Fitting an antibody to a MerR HTH family regulatory protein

How does one antibody surface accommodate both oil and charge? This site on a MerR HTH family regulatory protein mixes leucine, valine and proline with positively charged arginines, spread over helices and loops. Nonpolar side chains are easy to take out of water, while burying a charged one has a cost that its new neighbours must repay.

The target sequence: MGLEGKAGEVAGPDARLVPTGLAALAAGVSAATIRKWASRGKIKRFGTPRRALYDLNELMLLIDDEGASR

The starting antibody Fv: VH: QITLKESGPTLVKPTQTLTLTCTFSGFSLDTDPVVVSWIRQPPGKALEWLASIWYFGLKLNNPSLKSRLTVTKDTSKNQVVLTMTNMDPVDTATYYCAREAFDTDNDDDSLIWGQGTLVTVSS VL: DIQMTQSPSSLSTSVGDRVTITCRASQDIDDQLAWYQQKPGKAPKLLIYAASSLESGVASRFSGSGSGTDFTFTISSLQPEDVATYFCQQEEALPETFGQGTKLEIK

Predicted starting complex, target first:
Amino acid sequence: MGLEGKAGEVAGPDARLVPTGLAALAAGVSAATIRKWASRGKIKRFGTPRRALYDLNELMLLIDDEGASR
Amino acid sequence: QITLKESGPTLVKPTQTLTLTCTFSGFSLDTDPVVVSWIRQPPGKALEWLASIWYFGLKLNNPSLKSRLTVTKDTSKNQVVLTMTNMDPVDTATYYCAREAFDTDNDDDSLIWGQGTLVTVSS
Amino acid sequence: DIQMTQSPSSLSTSVGDRVTITCRASQDIDDQLAWYQQKPGKAPKLLIYAASSLESGVASRFSGSGSGTDFTFTISSLQPEDVATYFCQQEEALPETFGQGTKLEIK
């Protein structure tokens, strides 16, 4: 249900939650790419249906791994 | 009851530095997942985002004004401060602070604006 | 920066009329658009978020629609208290940017 294609995760106390636009800026990608990464389970989507939020900590770890794969 | 109040000078001379303070009540700047933003509106013109500061300390400035802007927070006073250097008559505007909460327990993200303060830049 | 083009710039109409205001983004912003009402001397008030979702406590005569680049704001039956300036804001990309506004008056 709400878990399919979207993680209904509860953010940890150290999470640095930001909206999609800031996540995109921080990762150096488009907002569409952030949404695609979330839908593919590469990063967790937090927040509500009204507003997607992403953890900058998780995002930076993903970028480091992707950089290593290239 | 959450409230925001902008305070600072209403008249500034060209080249001076403007310092505005936004004082909050009804929530905590250091524990609540919020972003505080400064937005201005020249008379009769569109709103313009200036700067934001996130609860975890990240700061962003509008690129067009980036070197002129500094945003800081003082969690002990529950205040956010905007400093804008080298003021010019074109910077005359009403300056607002606004707060948006990112609490995931409720679909109602609370976006609250202060009442604004008019700053006139003139000799 | 994403440019937000709003039309008309002003509108004068009668109580009870349907009001339609449009907002166009210079690039795809999905549904990341908000509509605000601003009365003279007051801070903006959020009416619509995510293009079409009504903010809590906002009258049901206000509505929004659209996605991508073209968005519409509607007041189904204008009331005297709706005299204000209305503007859109995109929330997709930084810097978040605002439309120039539509000043709504009653004849």

Every structure here is modelled, and every verdict on binding is a prediction drawn from the computed interface, with nothing measured. The prefixes H: and L: mark the antibody's heavy and light chains, and residues without a prefix belong to the target. Numbering runs sequentially along each chain, without following an antibody scheme.

In the starting model, CDR-H2 covers the target around V18 and L22, CDR-H3 reaches R51 and L53, and the light chain meets R35, R50 and R51. Each mutant is made from, and compared with, the working design, meaning the best one so far.

1. H:D103Y and L:L94F together give a better predicted binder. In CDR-H3, the aspartate at H:103 has no lasting partner, whereas the tyrosine lies against L17. In CDR-L3, phenylalanine keeps the leucine's contact with L22. Both edits offer a ring to a nonpolar part of the target, which may explain the gain, but neither can be credited alone. Both enter the working design.

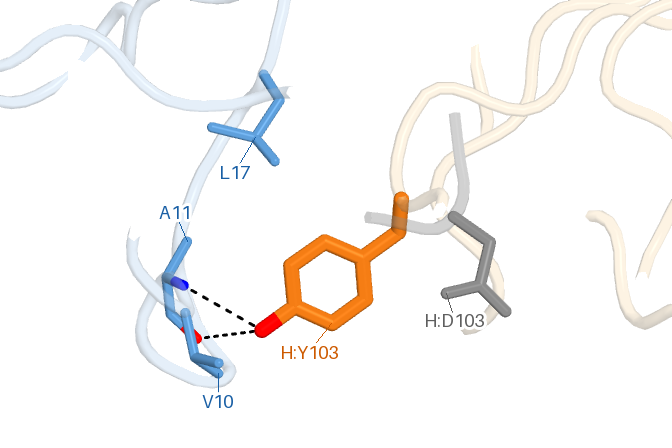
H:D103Y beside target V10, A11 and L17, with the old side chain in gray, the new one in orange and target residues in blue. Only one of the repeated predictions is pictured each time, with dashes for its possible hydrogen bonds; the discussion ignores those that don't recur across predictions.

2. H:F56D is predicted to be very damaging. This CDR-H2 phenylalanine nestles against R16, V18 and L56, and with aspartate the model finds no reliable placement for the antibody. An acid might seem a natural partner for R16, but the rest of the patch is hydrocarbon and probably suits a small charged group badly. H:F56 stays.

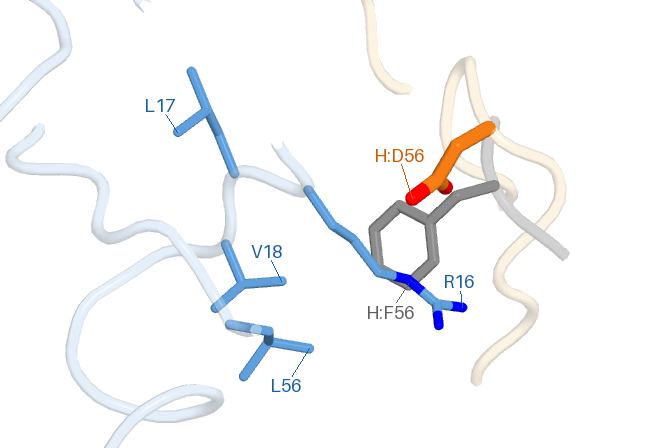
H:F56D with target R16, L17, V18 and L56.

3. With H:S110G, predicted binding is sharply reduced. The serine, in CDR-H3, forms a hydrogen bond to R50, and the glycine mutant's binding geometry is uncertain. Glycine removes the hydroxyl and frees the backbone, so either a lost bond or a looser loop could be responsible. The serine is retained.

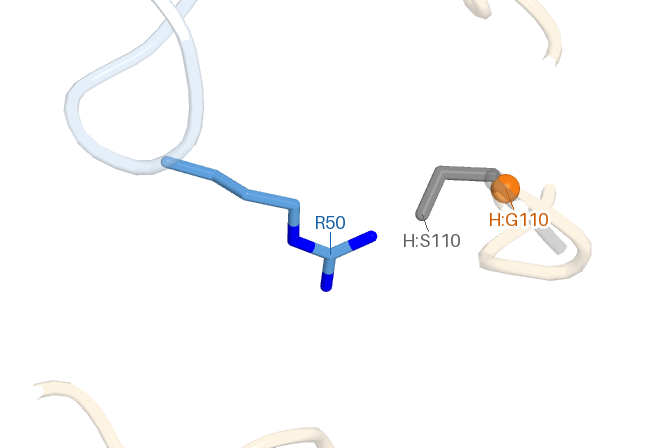
H:S110G near target R50, with the mutant laid onto the earlier design's pose.

4. H:F102L makes the modelled interaction stronger. Like the phenylalanine before it, this CDR-H3 leucine rests on L53. Elsewhere, framework residue L:L46 gains contact with R50, while H:Y103 leaves L17 and L:E91 loses its salt bridge to R51. The smaller side chain may let the surfaces settle together more comfortably, though these mixed changes do not clearly explain the gain. The edit is carried forward.

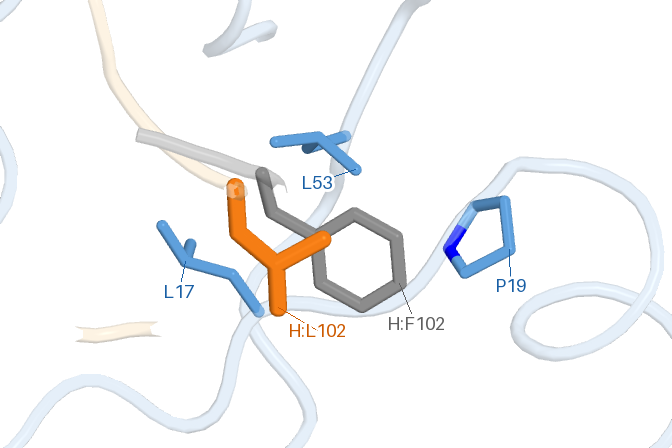
H:F102L among target L17, P19 and L53.

5. The H:F56V mutant is a much poorer predicted binder. The ring that meets R16, V18 and L56 is gone, and no trustworthy complex emerges. Valine is nonpolar, so the aspartate's charge cannot be the whole story at this position. Both replacements are short, which suggests that the patch needs the reach and broad face of phenylalanine. The working design keeps it.

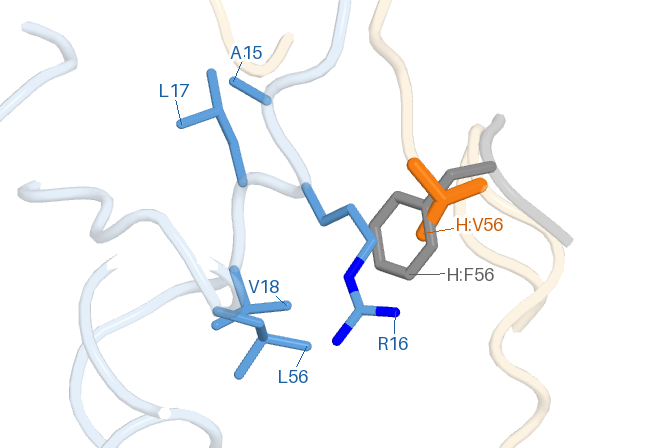
H:F56V superimposed on the earlier design's pose, with target A15, R16, L17, V18 and L56.

6. H:V35A is expected to hurt a great deal. The valine, in CDR-H1, makes no consistent contact with the target, yet trimming it to alanine leaves the model unsure how the proteins meet. Contacts do not explain this result. One possibility is that the valine supports the binding loops from within the antibody. The edit is dropped.

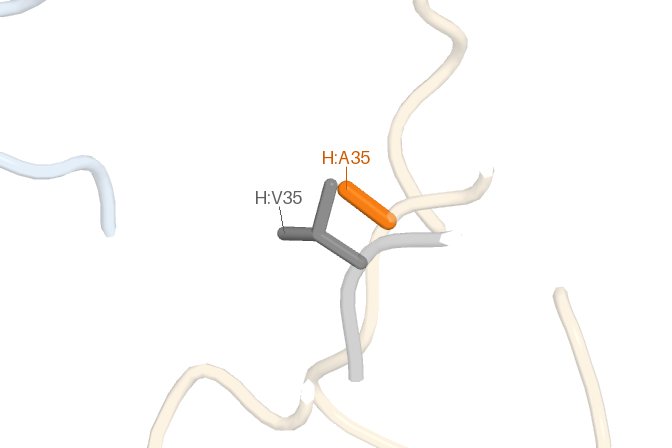
H:V35A, with no target residue close enough to be drawn.

7. Combining L:E55Q with L:F94Q weakens the modelled interaction. L:E55, in CDR-L2, forms a salt bridge with R50, and L:F94 leans on L22, but neither glutamine holds a steady contact. L:E91 regains its bridge to R51, while H:W54 parts from V18, L:L46 from R50 and L:E92 from A31. Lost charge pairing and lost nonpolar cover are both plausible causes, and this mutant cannot separate them. Neither edit is kept.

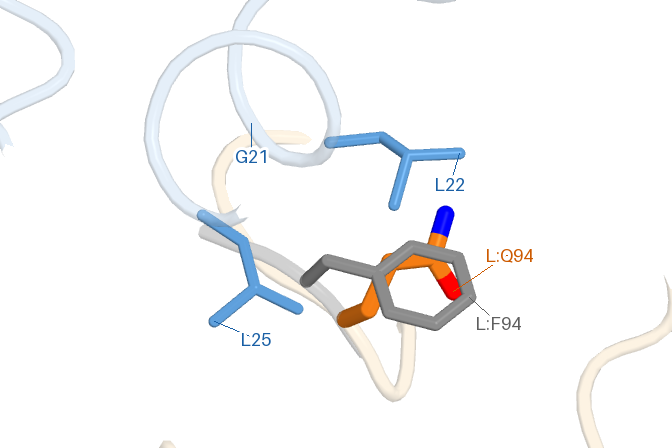
L:F94Q beside target G21, L22 and L25.

8. H:L111M with L:F94P greatly reduces predicted binding. In CDR-H3, methionine presses against R50, which the leucine only grazes, and proline at L:94 still meets L22. The antibody also shifts on the target. H:W54 reaches P19, L:Y49 reaches P49 and L:Q32 forms a hydrogen bond to the backbone of A52, while L:L46 loses R50 and L:E92 loses A31. Proline may reshape CDR-L3, though either edit could contribute, and the new contacts apparently do not add up to a better fit. The working design is unchanged.

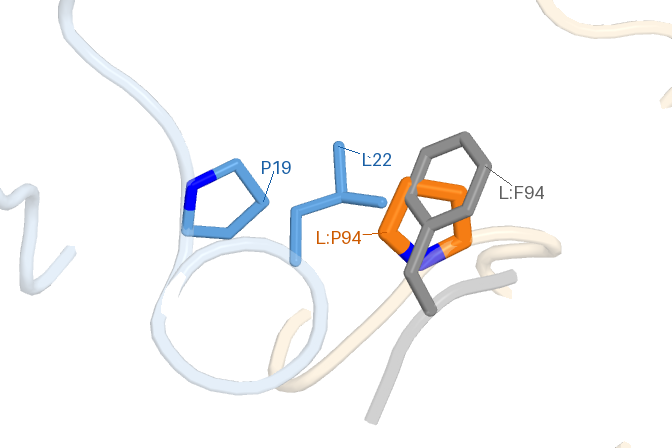
L:F94P near target P19 and L22, with the old binder laid onto the new pose.

9. H:D105E leaves predicted binding essentially unchanged. The CDR-H3 aspartate only brushes K6, and the longer glutamate finds no regular partner, although H:Y103 returns to L17. A swap that preserves charge at the edge of the interface seems to matter little. With no clear gain, the aspartate remains.

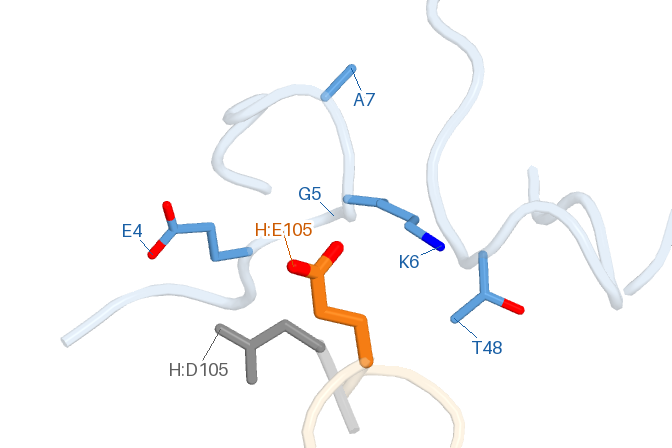
H:D105E with target E4, G5, K6, A7 and T48.

10. The modelled interaction gets far weaker with H:Y55V. This CDR-H2 tyrosine forms hydrogen bonds to the backbone of A15 and L17, and the valine mutant cannot be placed with confidence. Valine is shorter and has no hydroxyl, so it probably cannot hold this target loop in the same way. The tyrosine stays.

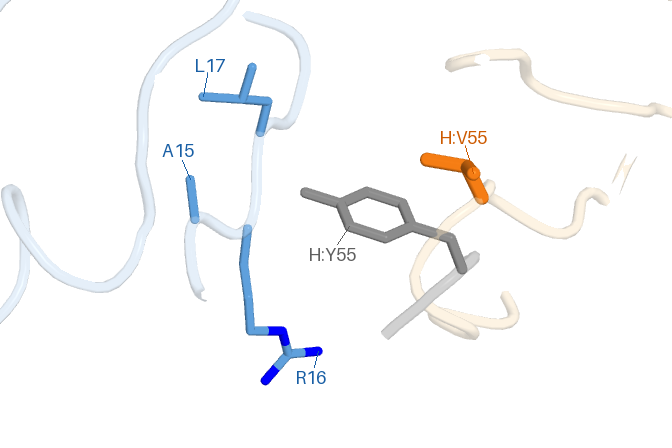
H:Y55V alongside target A15, R16 and L17.

11. L:F94P on its own yields a poorer predicted binder. Proline sits against P19 in place of the ring's contact with L22, and H:L60 loses L22 too. L:L46 and L:E92 again part from R50 and A31. New contacts, from H:T104 to T48, H:L111 to R50 and L:Q32 to the A52 backbone, do not compensate. Uncovering L22 is a plausible cost here. The drop is smaller than in mutant 8, suggesting that H:L111M adds harm alongside the proline. L:F94 is retained.

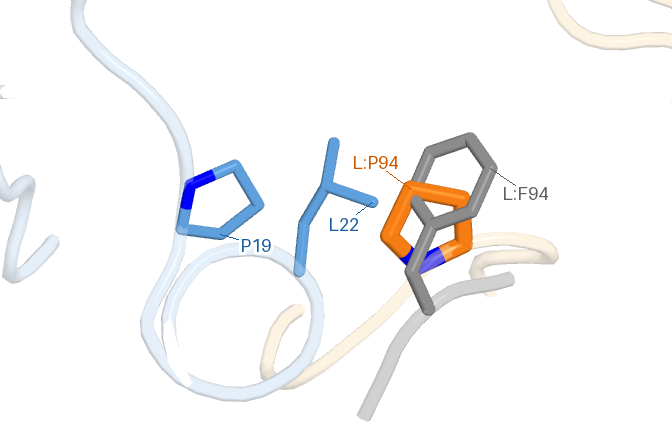
L:F94P with target P19 and L22, the old binder superimposed on the new pose.

12. H:E100D and L:D30Y are predicted to be highly damaging as a pair. In CDR-H3, H:E100 both lies along R51 and forms a salt bridge with it, while the shorter aspartate keeps only the bridge. L:E96 also loses its own bridge to R51. In CDR-L1, L:D30 fits against R35 and pairs with its charge, whereas tyrosine merely skims A32 and R35. Disturbing both arginines at once could explain the large drop, but each edit's share is unknown. Both are discarded.

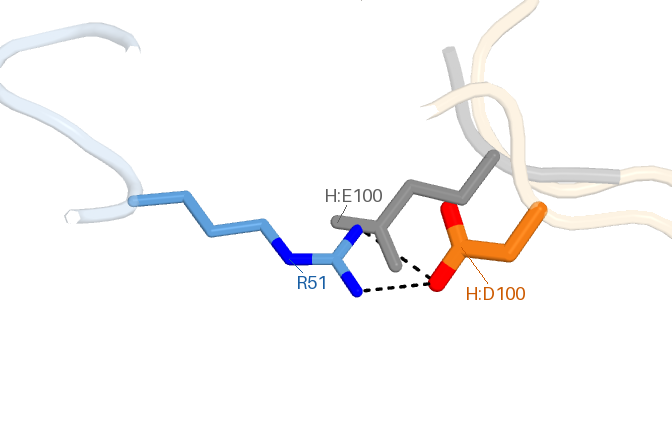
H:E100D next to target R51.

13. L:E92Q produces a far poorer predicted binder. In CDR-L3, glutamine preserves the glutamate's contact with A31, but the salt bridge to R35 becomes a hydrogen bond. H:Y103 regains L17 without rescuing the result. Because the two side chains are so alike in size and shape, the comparison points to the negative charge as the important feature. The glutamate stays.

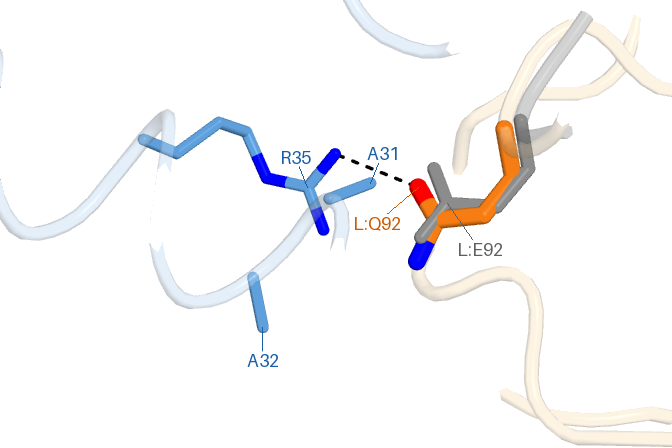
L:E92Q with target A31, A32 and R35.

14. L:E92W is expected to hurt severely. Glutamate touches A31 and pairs with R35, whereas tryptophan leaves the arrangement of the complex in doubt. An aromatic ring can stack against arginine, but there is no evidence of that here. As with glutamine, the missing charge is a likely cause, perhaps compounded by bulk. The edit is set aside.

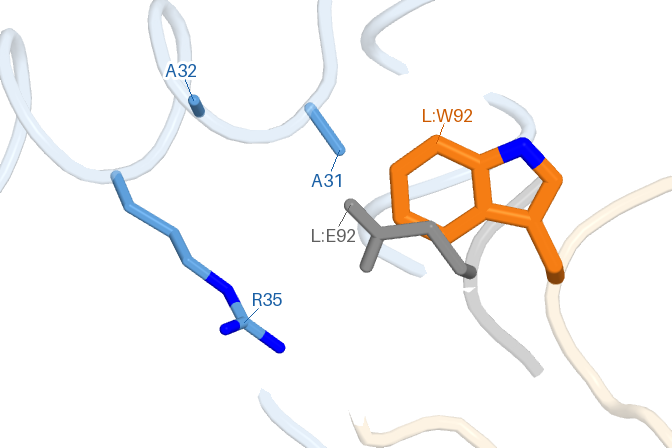
L:E92W beside target A31, A32 and R35.

15. With H:W54Y, predicted binding is improved. The CDR-H2 tryptophan lies against V18 and L22, and tyrosine keeps both while adding P19. Its smaller ring may fit the contour of this nonpolar patch more closely, and aromatic faces often sit well against proline. The edit joins the working design.

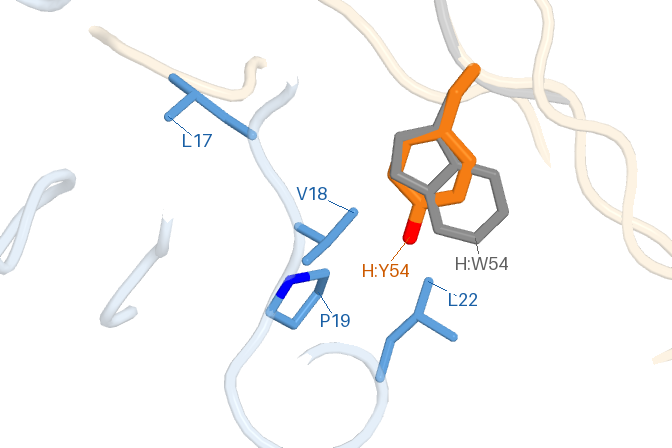
H:W54Y among target L17, V18, P19 and L22.

16. H:L60V together with L:D30Y makes the modelled interaction weaker. In CDR-H2, valine maintains the leucine's contact with L22, and elsewhere L:F94 picks up G21. Tyrosine at L:30 rests against R35 but cannot supply the aspartate's salt bridge. That loss would fit the results at L:92, although L:D30Y is never tested alone and the shorter valine may also contribute. Neither edit is adopted.

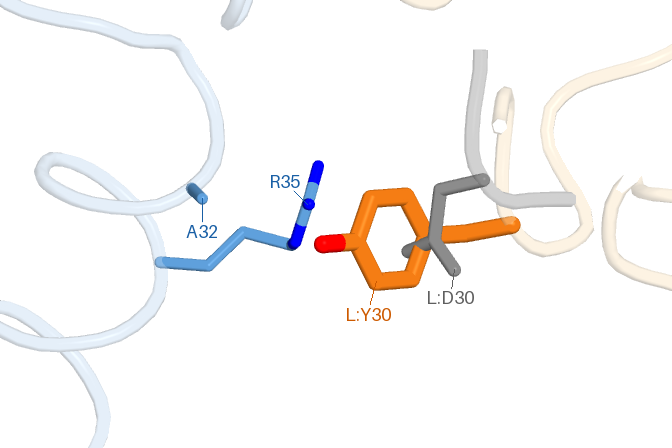
L:D30Y near target A32 and R35.

The best design overall is mutant 15, which carries H:W54Y, H:F102L, H:D103Y and L:L94F. It is a far better predicted binder than the start, and its interface is modelled with moderate confidence.

Its sequence: VH: QITLKESGPTLVKPTQTLTLTCTFSGFSLDTDPVVVSWIRQPPGKALEWLASIYYFGLKLNNPSLKSRLTVTKDTSKNQVVLTMTNMDPVDTATYYCAREALYTDNDDDSLIWGQGTLVTVSS VL: DIQMTQSPSSLSTSVGDRVTITCRASQDIDDQLAWYQQKPGKAPKLLIYAASSLESGVASRFSGSGSGTDFTFTISSLQPEDVATYFCQQEEAFPETFGQGTKLEIK

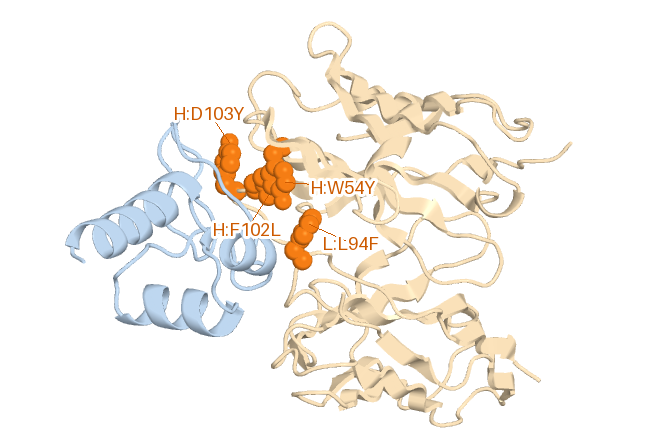
The whole final complex, with the target in pale blue, the binder in pale orange and the side chains that differ from the start as orange spheres.

What does this target want from a binder? Over its nonpolar surface, the predictions favor rings and leucines sized to their positions. Tyrosine at H:54 covers V18, P19 and L22, and phenylalanine at H:56 spans R16, V18 and L56. Between them, H:Y55 forms hydrogen bonds to the backbone of A15 and L17. H:L60 and L:F94 share L22, with the latter also reaching L25. Bigger is not always better, since tyrosine is preferred to tryptophan at H:54, and leucine to phenylalanine where H:102 meets L53. H:Y103 has no steady contact in the final model, so its own contribution is unresolved.

Around the arginines, the predictions favor acids: L:D30 and L:E92 for R35, and H:E100 and L:E96 for R51. The clearest case for charge is L:E92. R50 lies against the framework residues L:L46 and L:Y49.

The models argue against neutralizing the partners of R35, putting short side chains at H:55 or H:56, or placing proline at L:94. They also favor keeping H:S110 and H:V35, where small deletions of side-chain atoms carry a large predicted cost, even though the valine has no steady contact with the target.